Scientist: Which part of the target does this binder cover?

Colleague: It covers a patch built from two helices and the loops beside them. Much of the patch is greasy, with small alanines and larger phenylalanine and leucine side chains, but acidic glutamates and a basic arginine sit among them. A binder there has to bury the greasy parts without mishandling the charges.

Scientist: The target is a copper chaperone from Bacteroidota, possibly one domain of a longer protein. The binder is a nanobody, and numbering runs straight along each chain.

Target sequence: MTHTNVLVFKTSVASQHAVKELAPVLNRAAGSGNWNFALDDCDRILRIKSTEVPAELAIFILNESGFDCIELED

Starting nanobody: QVQLQESGGGLVQAGGSLRVSCAASGRTSDIIIVAWFRQAPGKEREFLAAMADNGNKGYGDSVRGRFTISRDYAKNSVDLQLDGLRPEDTAVYYCAAILAGDPGSPSPPSFYWGQGTQVTVSS

Predicted structure:
């Protein structure tokens, strides 16, 4: 089964420098152009377009890089 | 392009241990993350552990301290050691892998699931 979703996360990523540090792994895991951060949001929102990648792996990626990450399911 | 085969499931008594293994074949050099999940009947799939290609590991809260992810270089597998098993650990255990996309271009990564291996813990 293939599903197209947008996964949305609250994060502790607070700077473009941190985004640049995460970019290589996010590009490899989700694909270039399939993720973005809204750093002007108080929740520092990460969005990922994903067909089958579980949210828990995105959380793992951010956590291993030292950032908090909580899925927002609504 | 990548196939994942789980093994090592079975029946074990409560308090016992079991090791499940995830063997990958095909284009395995592109794998960047291997993860273990489980699913009991009527429940949502639950994250257990993941290992990145740099060796970093992460664990789900429900299993932290009891399960250990590791790489077995002799078998070319990513294993999950299940210790202190309880009847509520009964489930089908799945491995999953994320493969990197092509460098330098926008392409989606490939994501693959194995077929699962049954773990049953009797009281």
């Amino acid at each position: 089964m293939t599903h197209t979703n947008v996964l949305v996360f609250k994060t502790s990523v607070a700077s473009q420098h941190a985004v640049k540090e995460l970019a290589p792994v996010l590009n490899r895991a989700a694909g270039s152009g399939n993720w973005n951060f809204a750093l002007d949001d108080c929740d520092r929102i990460l969005r990922i377009k994903s067909t089958e990648v579980p949210a828990e792996l995105a959380i793992f990626i951010l956590n291993e890089s030292g950032f908090d990450c909580i899925e927002l399911e609504d | 392009q990548v196939q994942l085969q789980e093994s090592g499931g079975g029946l074990v008594q409560a308090g016992g241990s079991l090791r499940v293994s995830c063997a990958a074949s095909g284009r395995t050099s592109d794998i960047i993350i291997v993860a273990w999940f489980r699913q009991a009947p009527g429940k949502e799939r639950e994250f257990l552990a993941a290992m990145a290609d740099n060796g970093n590991k992460g664990y789900g809260d429900s299993v932290r301290g009891r399960f250990t992810i590791s790489r077995d270089y002799a078998k070319n597998s990513v294993d999950l050691q299940l210790d202190g098993l309880r009847p509520e650990d009964t489930a089908v255990y799945y491995c999953a892998a994320i493969l990197a996309g092509d460098p330098g271009s926008p392409s989606p990564p490939s994501f693959y699931w194995g077929q699962g291996t049954q773990v049953t813990v009797s009281s």

How does the starting design sit on that patch?

Colleague: In the model, the binder's Ile33, Ala50 and Ala52 pack on the target's Phe60, and Ala52 also reaches the target's Glu64. From the framework, Phe37 meets the target's Pro54 and Phe47 its Glu56. In the third loop, Ile98 packs on Leu57, Pro109 on Ala30, and Phe111 on Pro54 and Leu57 of the target. Everything here, poses and binding outcomes alike, is a structure prediction model's reasonable guess; none of it is measured.

Scientist: Then the starting design is the running best. True or false: relative to it, p.Ile32Lys+p.Pro109Phe, one substitution in the first loop and one in the third, would favor binding to the target.

Colleague: False; the mutant is predicted to disfavor binding. Ile32 has no steady target contact beforehand, while Pro109 packs on the target's Ala30. With both changed, the model no longer settles on a placement for either residue. Lysine brings a charge and phenylalanine a lot of bulk, and either might be the problem; the pair can't say which. The starting design stays.

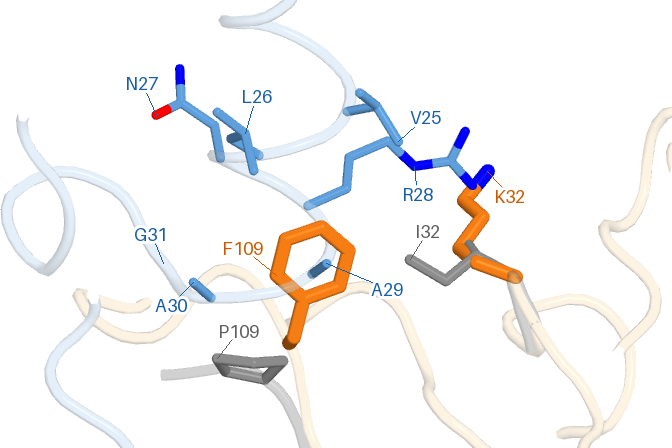
Close-up of p.Ile32Lys+p.Pro109Phe laid onto the earlier design's pose, near target residues Val25 to Gly31, with the old side chains gray, the new ones orange and the target's residues blue. In every panel, a dashed line is a polar contact in that particular model; the text follows the consensus of the predictions, so the two can differ.

Scientist: Next, the second loop: p.Asn54Ser+p.Asn56Gly. Does this mutant bind more tightly or more loosely than the running best?

Colleague: More tightly, by prediction, so it becomes the running best. Asn54 only grazes the target's Glu64, whereas Ser54 hydrogen-bonds to it. Position 56 keeps the same light touch on the target's Phe60 and Glu64. The third loop gains too: Ile98 packs on Arg28, Ser107 hydrogen-bonds to Arg28, and Pro109 adds Gly31. The small, polar serine may suit the acidic Glu64, but the two substitutions arrive together and share the credit.

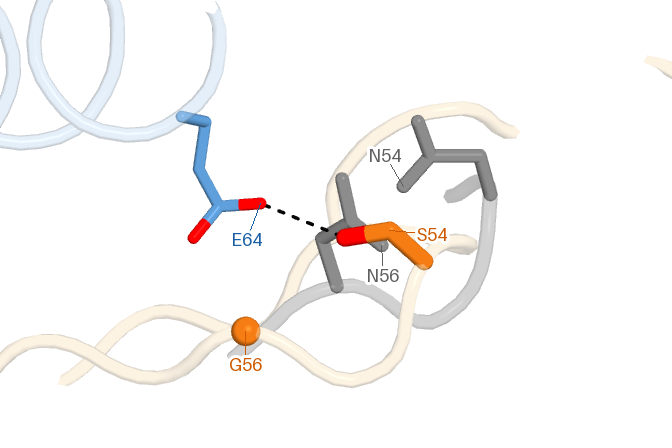
Close-up of p.Asn54Ser+p.Asn56Gly, with the target's Glu64.

Scientist: Would ordering p.Ala52Asp, also in the second loop, give me a better binder than I have now?

Colleague: No, a worse binder is expected, and the running best stays. Ala52 packs on the target's Phe60 and Glu64. Once it is aspartate, the model can't place the residue with confidence. The likely trouble is charge: an acid is put where the target already has one, Glu64.

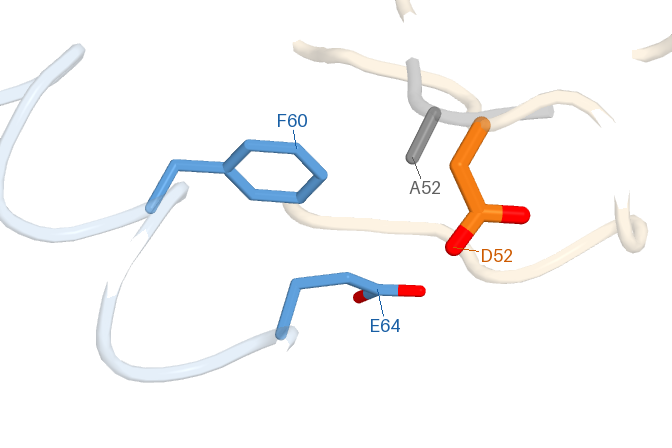
Close-up of p.Ala52Asp, with the target's Phe60 and Glu64.

Scientist: Back to the third loop. True or false: p.Ala100Val+p.Pro109Ser would favor binding relative to the running best.

Colleague: False; predicted binding is about unaffected, so the substitutions aren't carried forward. Val100 grazes the target's Arg28 just as Ala100 does. Ser109 still packs on Ala30 but gives up Gly31, and the hydrogen bond from the binder's Ser107 to Arg28 goes as well. Those losses seem to cost little in the model.

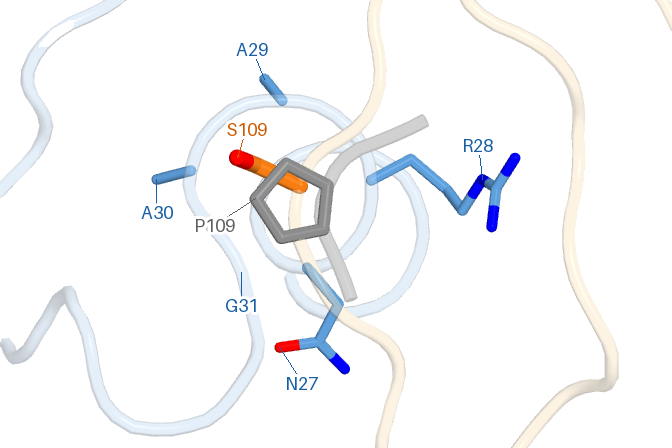
Close-up of p.Pro109Ser, from the mutant that also carries p.Ala100Val, with the target's Asn27 to Gly31.

Scientist: And p.Leu99Ser+p.Ala100Leu, in the same loop: tighter or looser than the running best?

Colleague: Tighter, the model predicts, and this mutant takes over as the running best. Leu99 and Ala100 both merely graze the target's Arg28. Afterward, Ser99 makes a hydrogen bond to Arg28 through its backbone, and Leu100 packs on Pro24 and Arg28. There is a price: Ser107 loses its hydrogen bond to Arg28, and Pro109 loses its packing on Ala30 and Gly31. A plausible reading is that the larger, greasy Leu100 buries more surface than alanine could, though the pair doesn't isolate it.

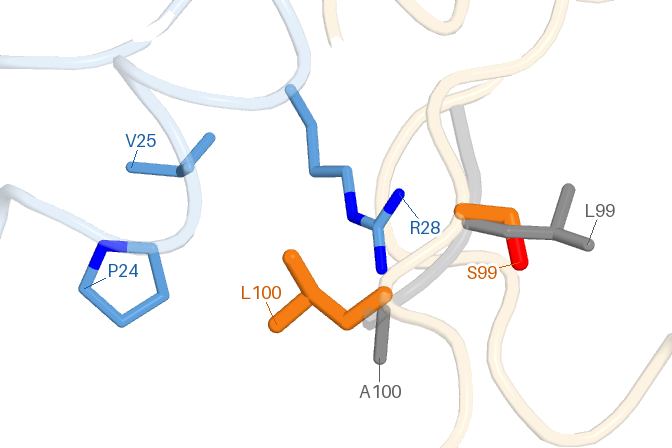
Close-up of p.Leu99Ser+p.Ala100Leu, with the target's Pro24, Val25 and Arg28.

Scientist: Would ordering p.Ser110Ala, further along that loop, give me a better binder?

Colleague: No, an equivalent one, as far as the model can tell, so the running best stands. Ser110 packs on the target's Arg28 and hydrogen-bonds to it. Ala110 has no hydroxyl, yet a backbone-to-backbone hydrogen bond with Arg28 is present. The serine side chain therefore appears dispensable.

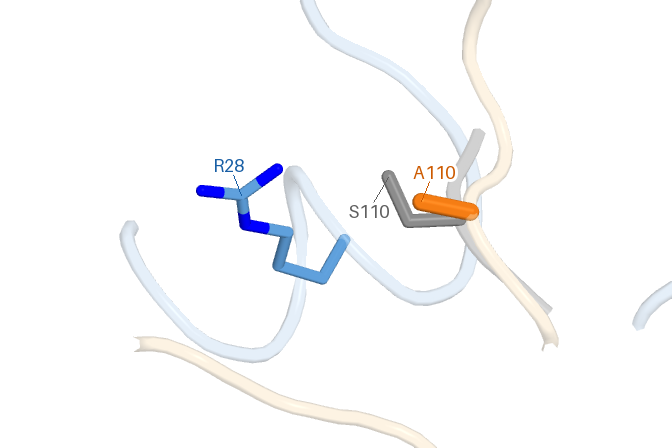
Close-up of p.Ser110Ala, with the target's Arg28.

Scientist: True or false: p.Ser99Gly+p.Leu100Asn would favor binding relative to the running best.

Colleague: False; it is predicted to disfavor binding, and it is set aside. Gly99 only brushes the target's Arg28, without the backbone hydrogen bond Ser99 makes. Asn100 has no steady contact, where Leu100 packs on Pro24 and Arg28. Pro109 regains its packing on Ala30 and Gly31, but that doesn't make up the difference. Swapping a greasy side chain for a polar one probably hurts at 100, although the change at 99 may contribute.

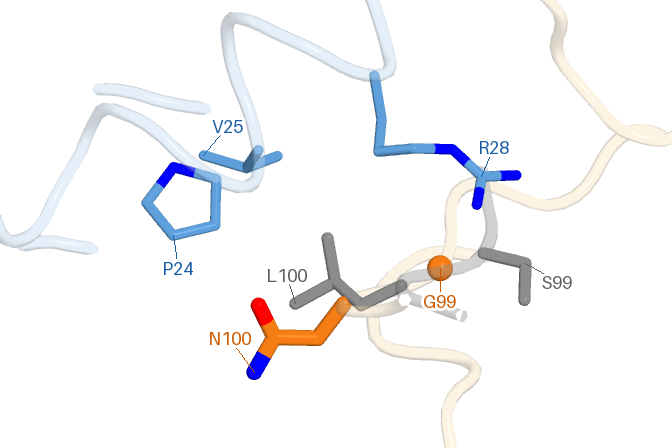
Close-up of p.Ser99Gly+p.Leu100Asn, with the target's Pro24, Val25 and Arg28.

Scientist: Returning to the second loop, does p.Ser54Asn+p.Gly56Ala bind more tightly or more loosely than the running best?

Colleague: More loosely, according to the prediction, so nothing changes hands. The contacts don't explain it. Asn54 hydrogen-bonds to the target's Glu64 as Ser54 does, and Ala56 touches Phe60 and Glu64 as lightly as Gly56. Nor does the pair reveal which substitution does the harm.

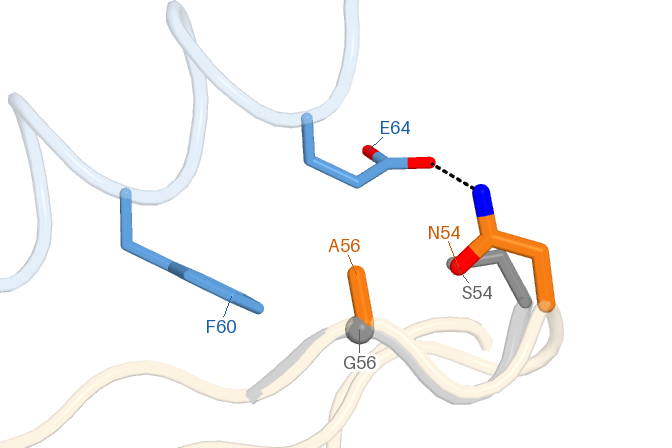
Close-up of p.Ser54Asn+p.Gly56Ala, with the target's Phe60 and Glu64.

Scientist: What about p.Ser54Ala alone? Would ordering it give me a better binder?

Colleague: No, an equivalent binder is predicted, and Ser54 is kept. The serine's hydrogen bond to the target's Glu64 disappears, and Ala54 has no steady contact in its place. Since this substitution stands alone, it suggests that the hydrogen bond contributes little by itself.

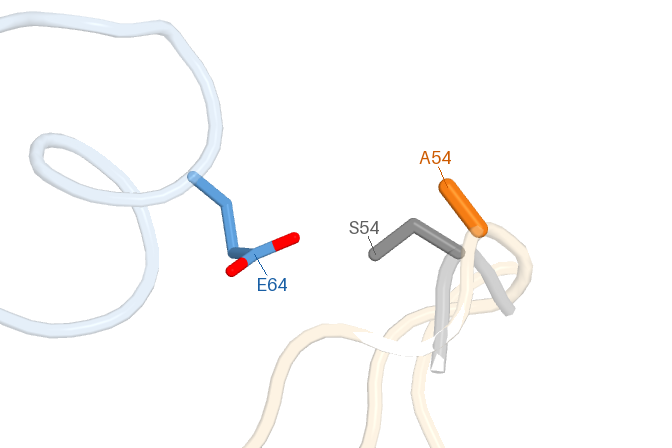
Close-up of p.Ser54Ala, with the target's Glu64.

Scientist: True or false: p.Met51Ile, nearby in the second loop, would favor binding relative to the running best.

Colleague: False; binding is predicted to be about the same, and Met51 remains. Methionine and isoleucine each make only slight contact with the target's Phe60. One greasy side chain replaces another at the edge of the contact, so a small effect is unsurprising.

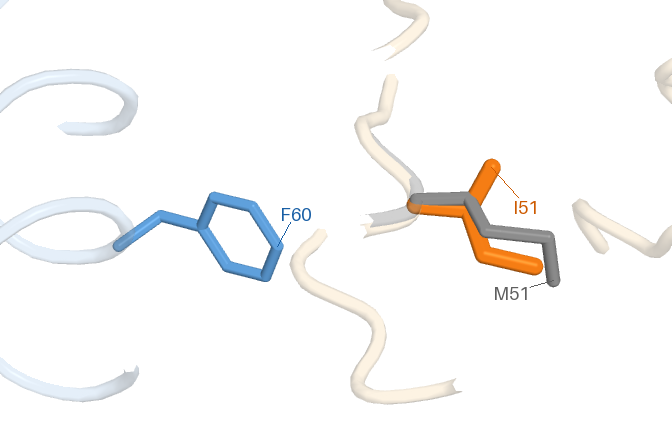
Close-up of p.Met51Ile, with the target's Phe60.

Scientist: Now p.Gly56Ser+p.Gly58Trp, two glycines replaced at once. Tighter or looser than the running best?

Colleague: Much looser, the model predicts, so both glycines stay. Gly56 lightly touches the target's Phe60 and Glu64, and Gly58 lightly touches Phe60. In the mutant, neither new residue gets a trustworthy placement. Tryptophan's bulk where there was no side chain is the obvious suspect, but the serine comes with it and can't be cleared.

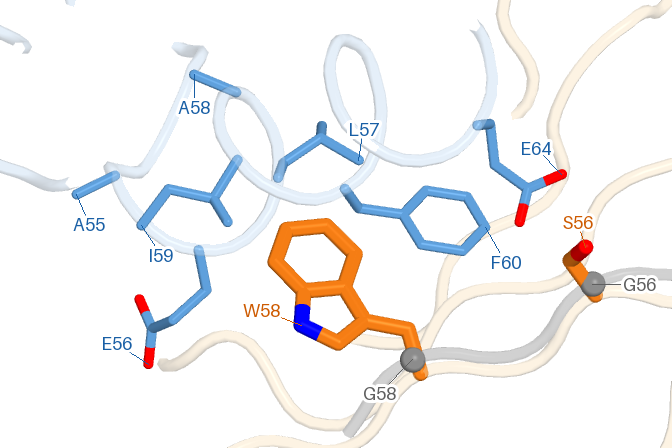
Close-up of p.Gly56Ser+p.Gly58Trp laid onto the earlier design's pose, with target residues including Glu56, Leu57, Phe60 and Glu64.

Scientist: Would ordering p.Ala50Tyr+p.Ser54Ile, again in the second loop, give me a better binder?

Colleague: No, a far worse one is predicted, and the running best holds. Tyr50 still packs on the target's Phe60, as Ala50 does, and Ile54 packs on Glu64 in place of the serine's hydrogen bond. But the whole pose shifts. Phe37 loses Pro54, Ile98 loses Ala29, and Ser99 loses its backbone hydrogen bond to Arg28. Tyrosine is much larger than alanine and may push the binder out of position; the paired isoleucine leaves that unproven.

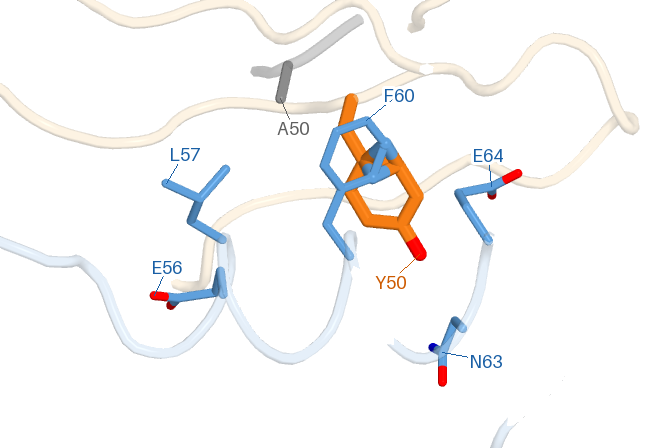
Close-up of p.Ala50Tyr, from the mutant that also carries p.Ser54Ile, with the target's Glu56, Leu57, Phe60, Asn63 and Glu64.

Scientist: True or false: p.Pro109Leu+p.Ser110Asn, in the third loop, would favor binding relative to the running best.

Colleague: False; it is predicted to disfavor binding strongly, and it goes no further. In the running best, Pro109 only grazes the target's Arg28, while Ser110 packs on it and hydrogen-bonds to it. The model places neither Leu109 nor Asn110 with confidence. From this mutant alone, the damage can't be assigned to one position.

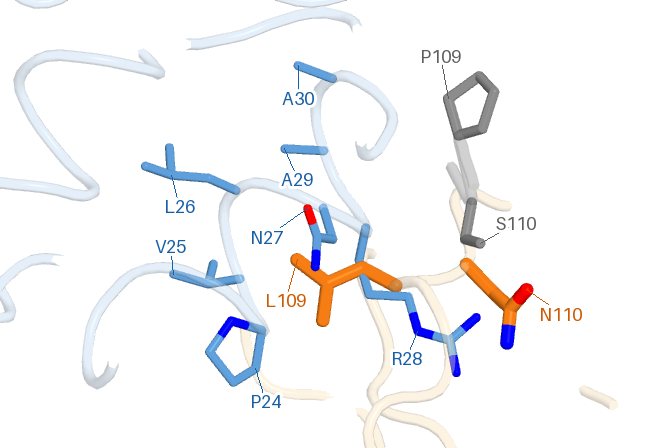
Close-up of p.Pro109Leu+p.Ser110Asn laid onto the earlier design's pose, with the target's Pro24 to Ala30.

Scientist: Then take p.Pro109Leu by itself. Does it bind more tightly or more loosely than the running best?

Colleague: Far more loosely, by prediction, so Pro109 stays. The light touch on the target's Arg28 gives way to a residue the model can't place reliably. Leucine at 109 is thus enough to cause a large predicted loss without any change at 110. Size may be the reason, since the smaller serine is tolerated at 109 in its earlier pair.

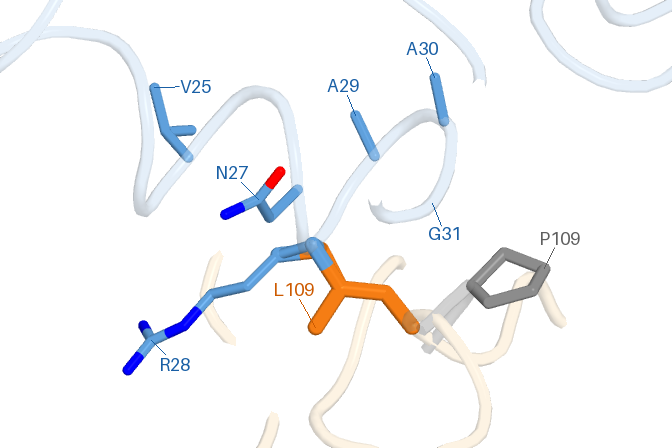
Close-up of p.Pro109Leu, with the target's Val25 and Asn27 to Gly31.

Scientist: Would ordering p.Gly56Leu+p.Ser99His, one substitution in the second loop and one in the third, give me a better binder?

Colleague: No, a worse binder is expected, and neither substitution is adopted. Leu56 does pack on the target's Phe60 and Glu64, which Gly56 only grazes. Meanwhile His99 just brushes Arg28, without the backbone hydrogen bond of Ser99, and Ile98 loses Ala29. The added packing evidently doesn't pay for the rest, though the two positions can't be judged separately.

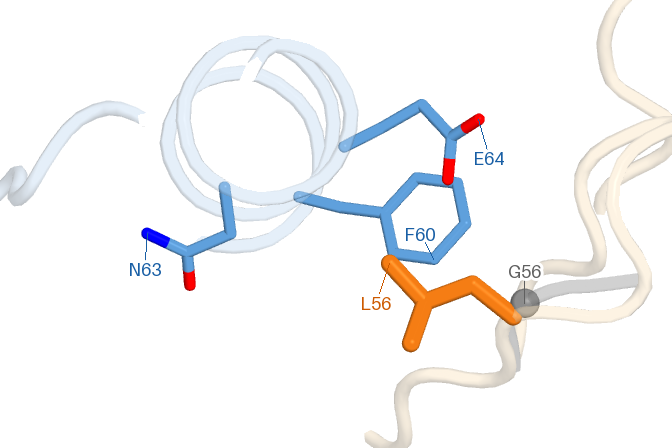
Close-up of p.Gly56Leu, from the mutant that also carries p.Ser99His, with the target's Phe60, Asn63 and Glu64.

Scientist: True or false: p.Phe111Leu, near the end of the third loop, would favor binding relative to the running best.

Colleague: False; predicted binding is about unchanged, so Phe111 is retained. Phe111 packs on the target's Ala29, Glu52 and Leu57. Leu111 keeps Glu52 and Leu57 but not Ala29, and the binder's Ile98 lets go of Ala29 too. Leucine is also greasy, which may be why the substitution is tolerated; an aromatic ring doesn't seem essential.

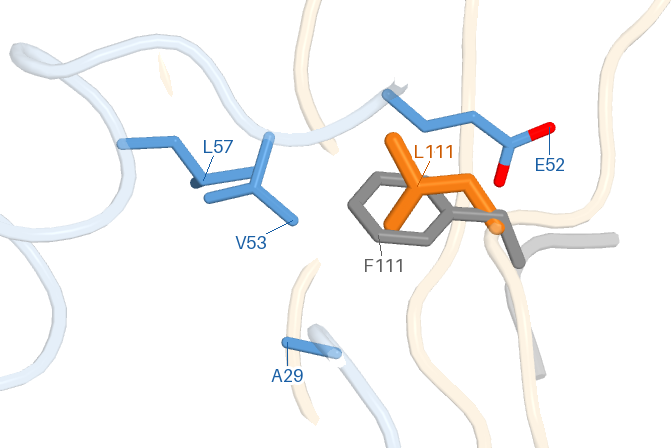
Close-up of p.Phe111Leu, with the target's Ala29, Glu52, Val53 and Leu57.

Scientist: And p.Gly56Ile alone, in the second loop: tighter or looser than the running best?

Colleague: Looser, the model predicts, so the glycine stays. Gly56 lightly touches the target's Phe60 and Glu64, while Ile56 packs on Glu64 only. More contact here doesn't mean better predicted binding. A bulky, greasy side chain beside a charged glutamate is probably a poor match.

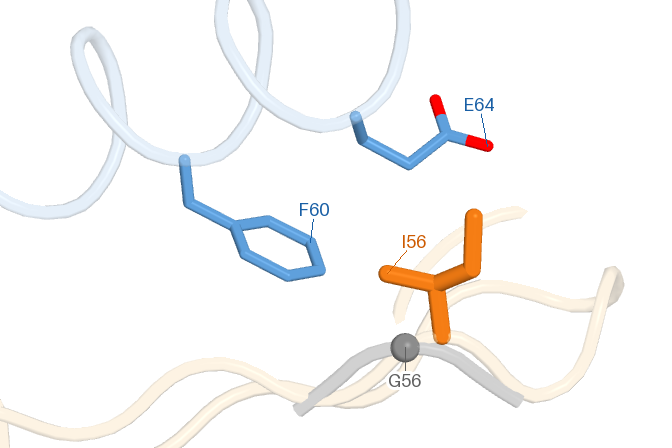
Close-up of p.Gly56Ile, with the target's Phe60 and Glu64.

Scientist: Would ordering p.Pro108His, in the third loop, give me a better binder than I have now?

Colleague: Yes, a better binder is predicted, and His108 is carried forward. Pro108 grazes the target's Arg28; His108 grazes Gly31 instead. Its neighbor Pro109 gains packing on Ala30. That may help, but the contacts of His108 itself are too slight to account for the gain.

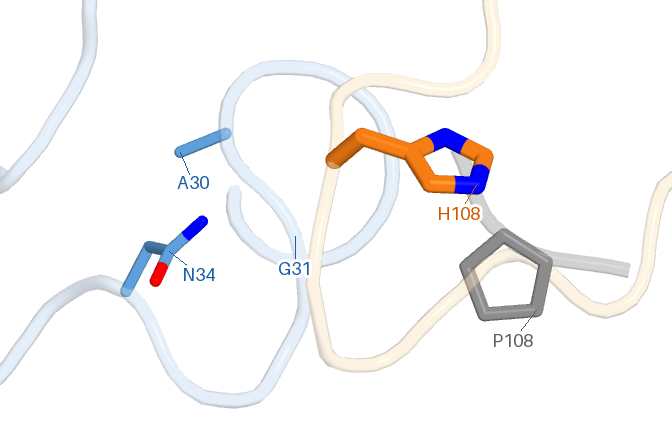
Close-up of p.Pro108His, the old binder laid onto the new pose, with the target's Ala30, Gly31 and Asn34.

Scientist: So which design finishes as the overall best?

Colleague: The one with His108. It carries p.Asn54Ser+p.Asn56Gly+p.Leu99Ser+p.Ala100Leu+p.Pro108His relative to the start, and is predicted to bind far better than the start. The model is moderately confident in its interface.

Final nanobody: QVQLQESGGGLVQAGGSLRVSCAASGRTSDIIIVAWFRQAPGKEREFLAAMADSGGKGYGDSVRGRFTISRDYAKNSVDLQLDGLRPEDTAVYYCAAISLGDPGSPSHPSFYWGQGTQVTVSS

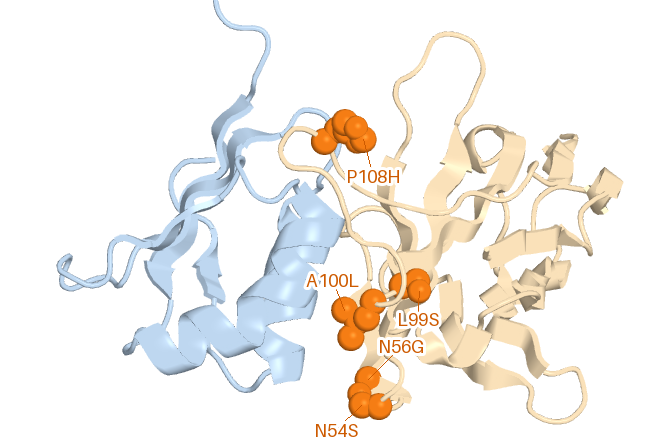
The whole final complex, with the target pale blue, the binder pale orange, and the side chains that differ from the start shown as orange spheres.

Scientist: What does this target want from a binder?

Colleague: The predictions favor a greasy core with compact residues around it. In the final model, the binder's Ile33, Ala50 and Ala52 pack on the target's Phe60, while Phe37 and Phe47 cover Pro54, Glu56 and Leu57. Ile33 and the two phenylalanines are never varied, so their importance is inferred from contacts alone. At 111 a large greasy side chain is enough, because leucine does about as well as phenylalanine.

Scientist: And around the target's Arg28?

Colleague: Leucine at 100 is the best supported choice: it arrives in a pair that helps, and leaves in a pair that hurts. It packs on Pro24 and Arg28. Serine at 99 offers a backbone hydrogen bond to Arg28, but it always changes alongside another residue, so its own share is unknown. At 110, alanine serves as well as serine. Histidine at 108 helps on its own, for reasons the contacts don't make clear.

Scientist: What should I avoid?

Colleague: Avoid an acid at 52, close to the target's Glu64. Avoid leucine at 109; phenylalanine also appears there in a losing pair, whereas proline works and serine is tolerated in a pair. Keep glycine at 56: isoleucine alone is worse, and alanine, serine and leucine all occur in losing pairs. Be wary of tyrosine at 50 and tryptophan at 58, though neither is tested alone. At 54, don't count on the hydrogen bond to Glu64, since alanine matches serine. Overall, the predictions favor fitting the surface closely over adding bulk or contacts for their own sake.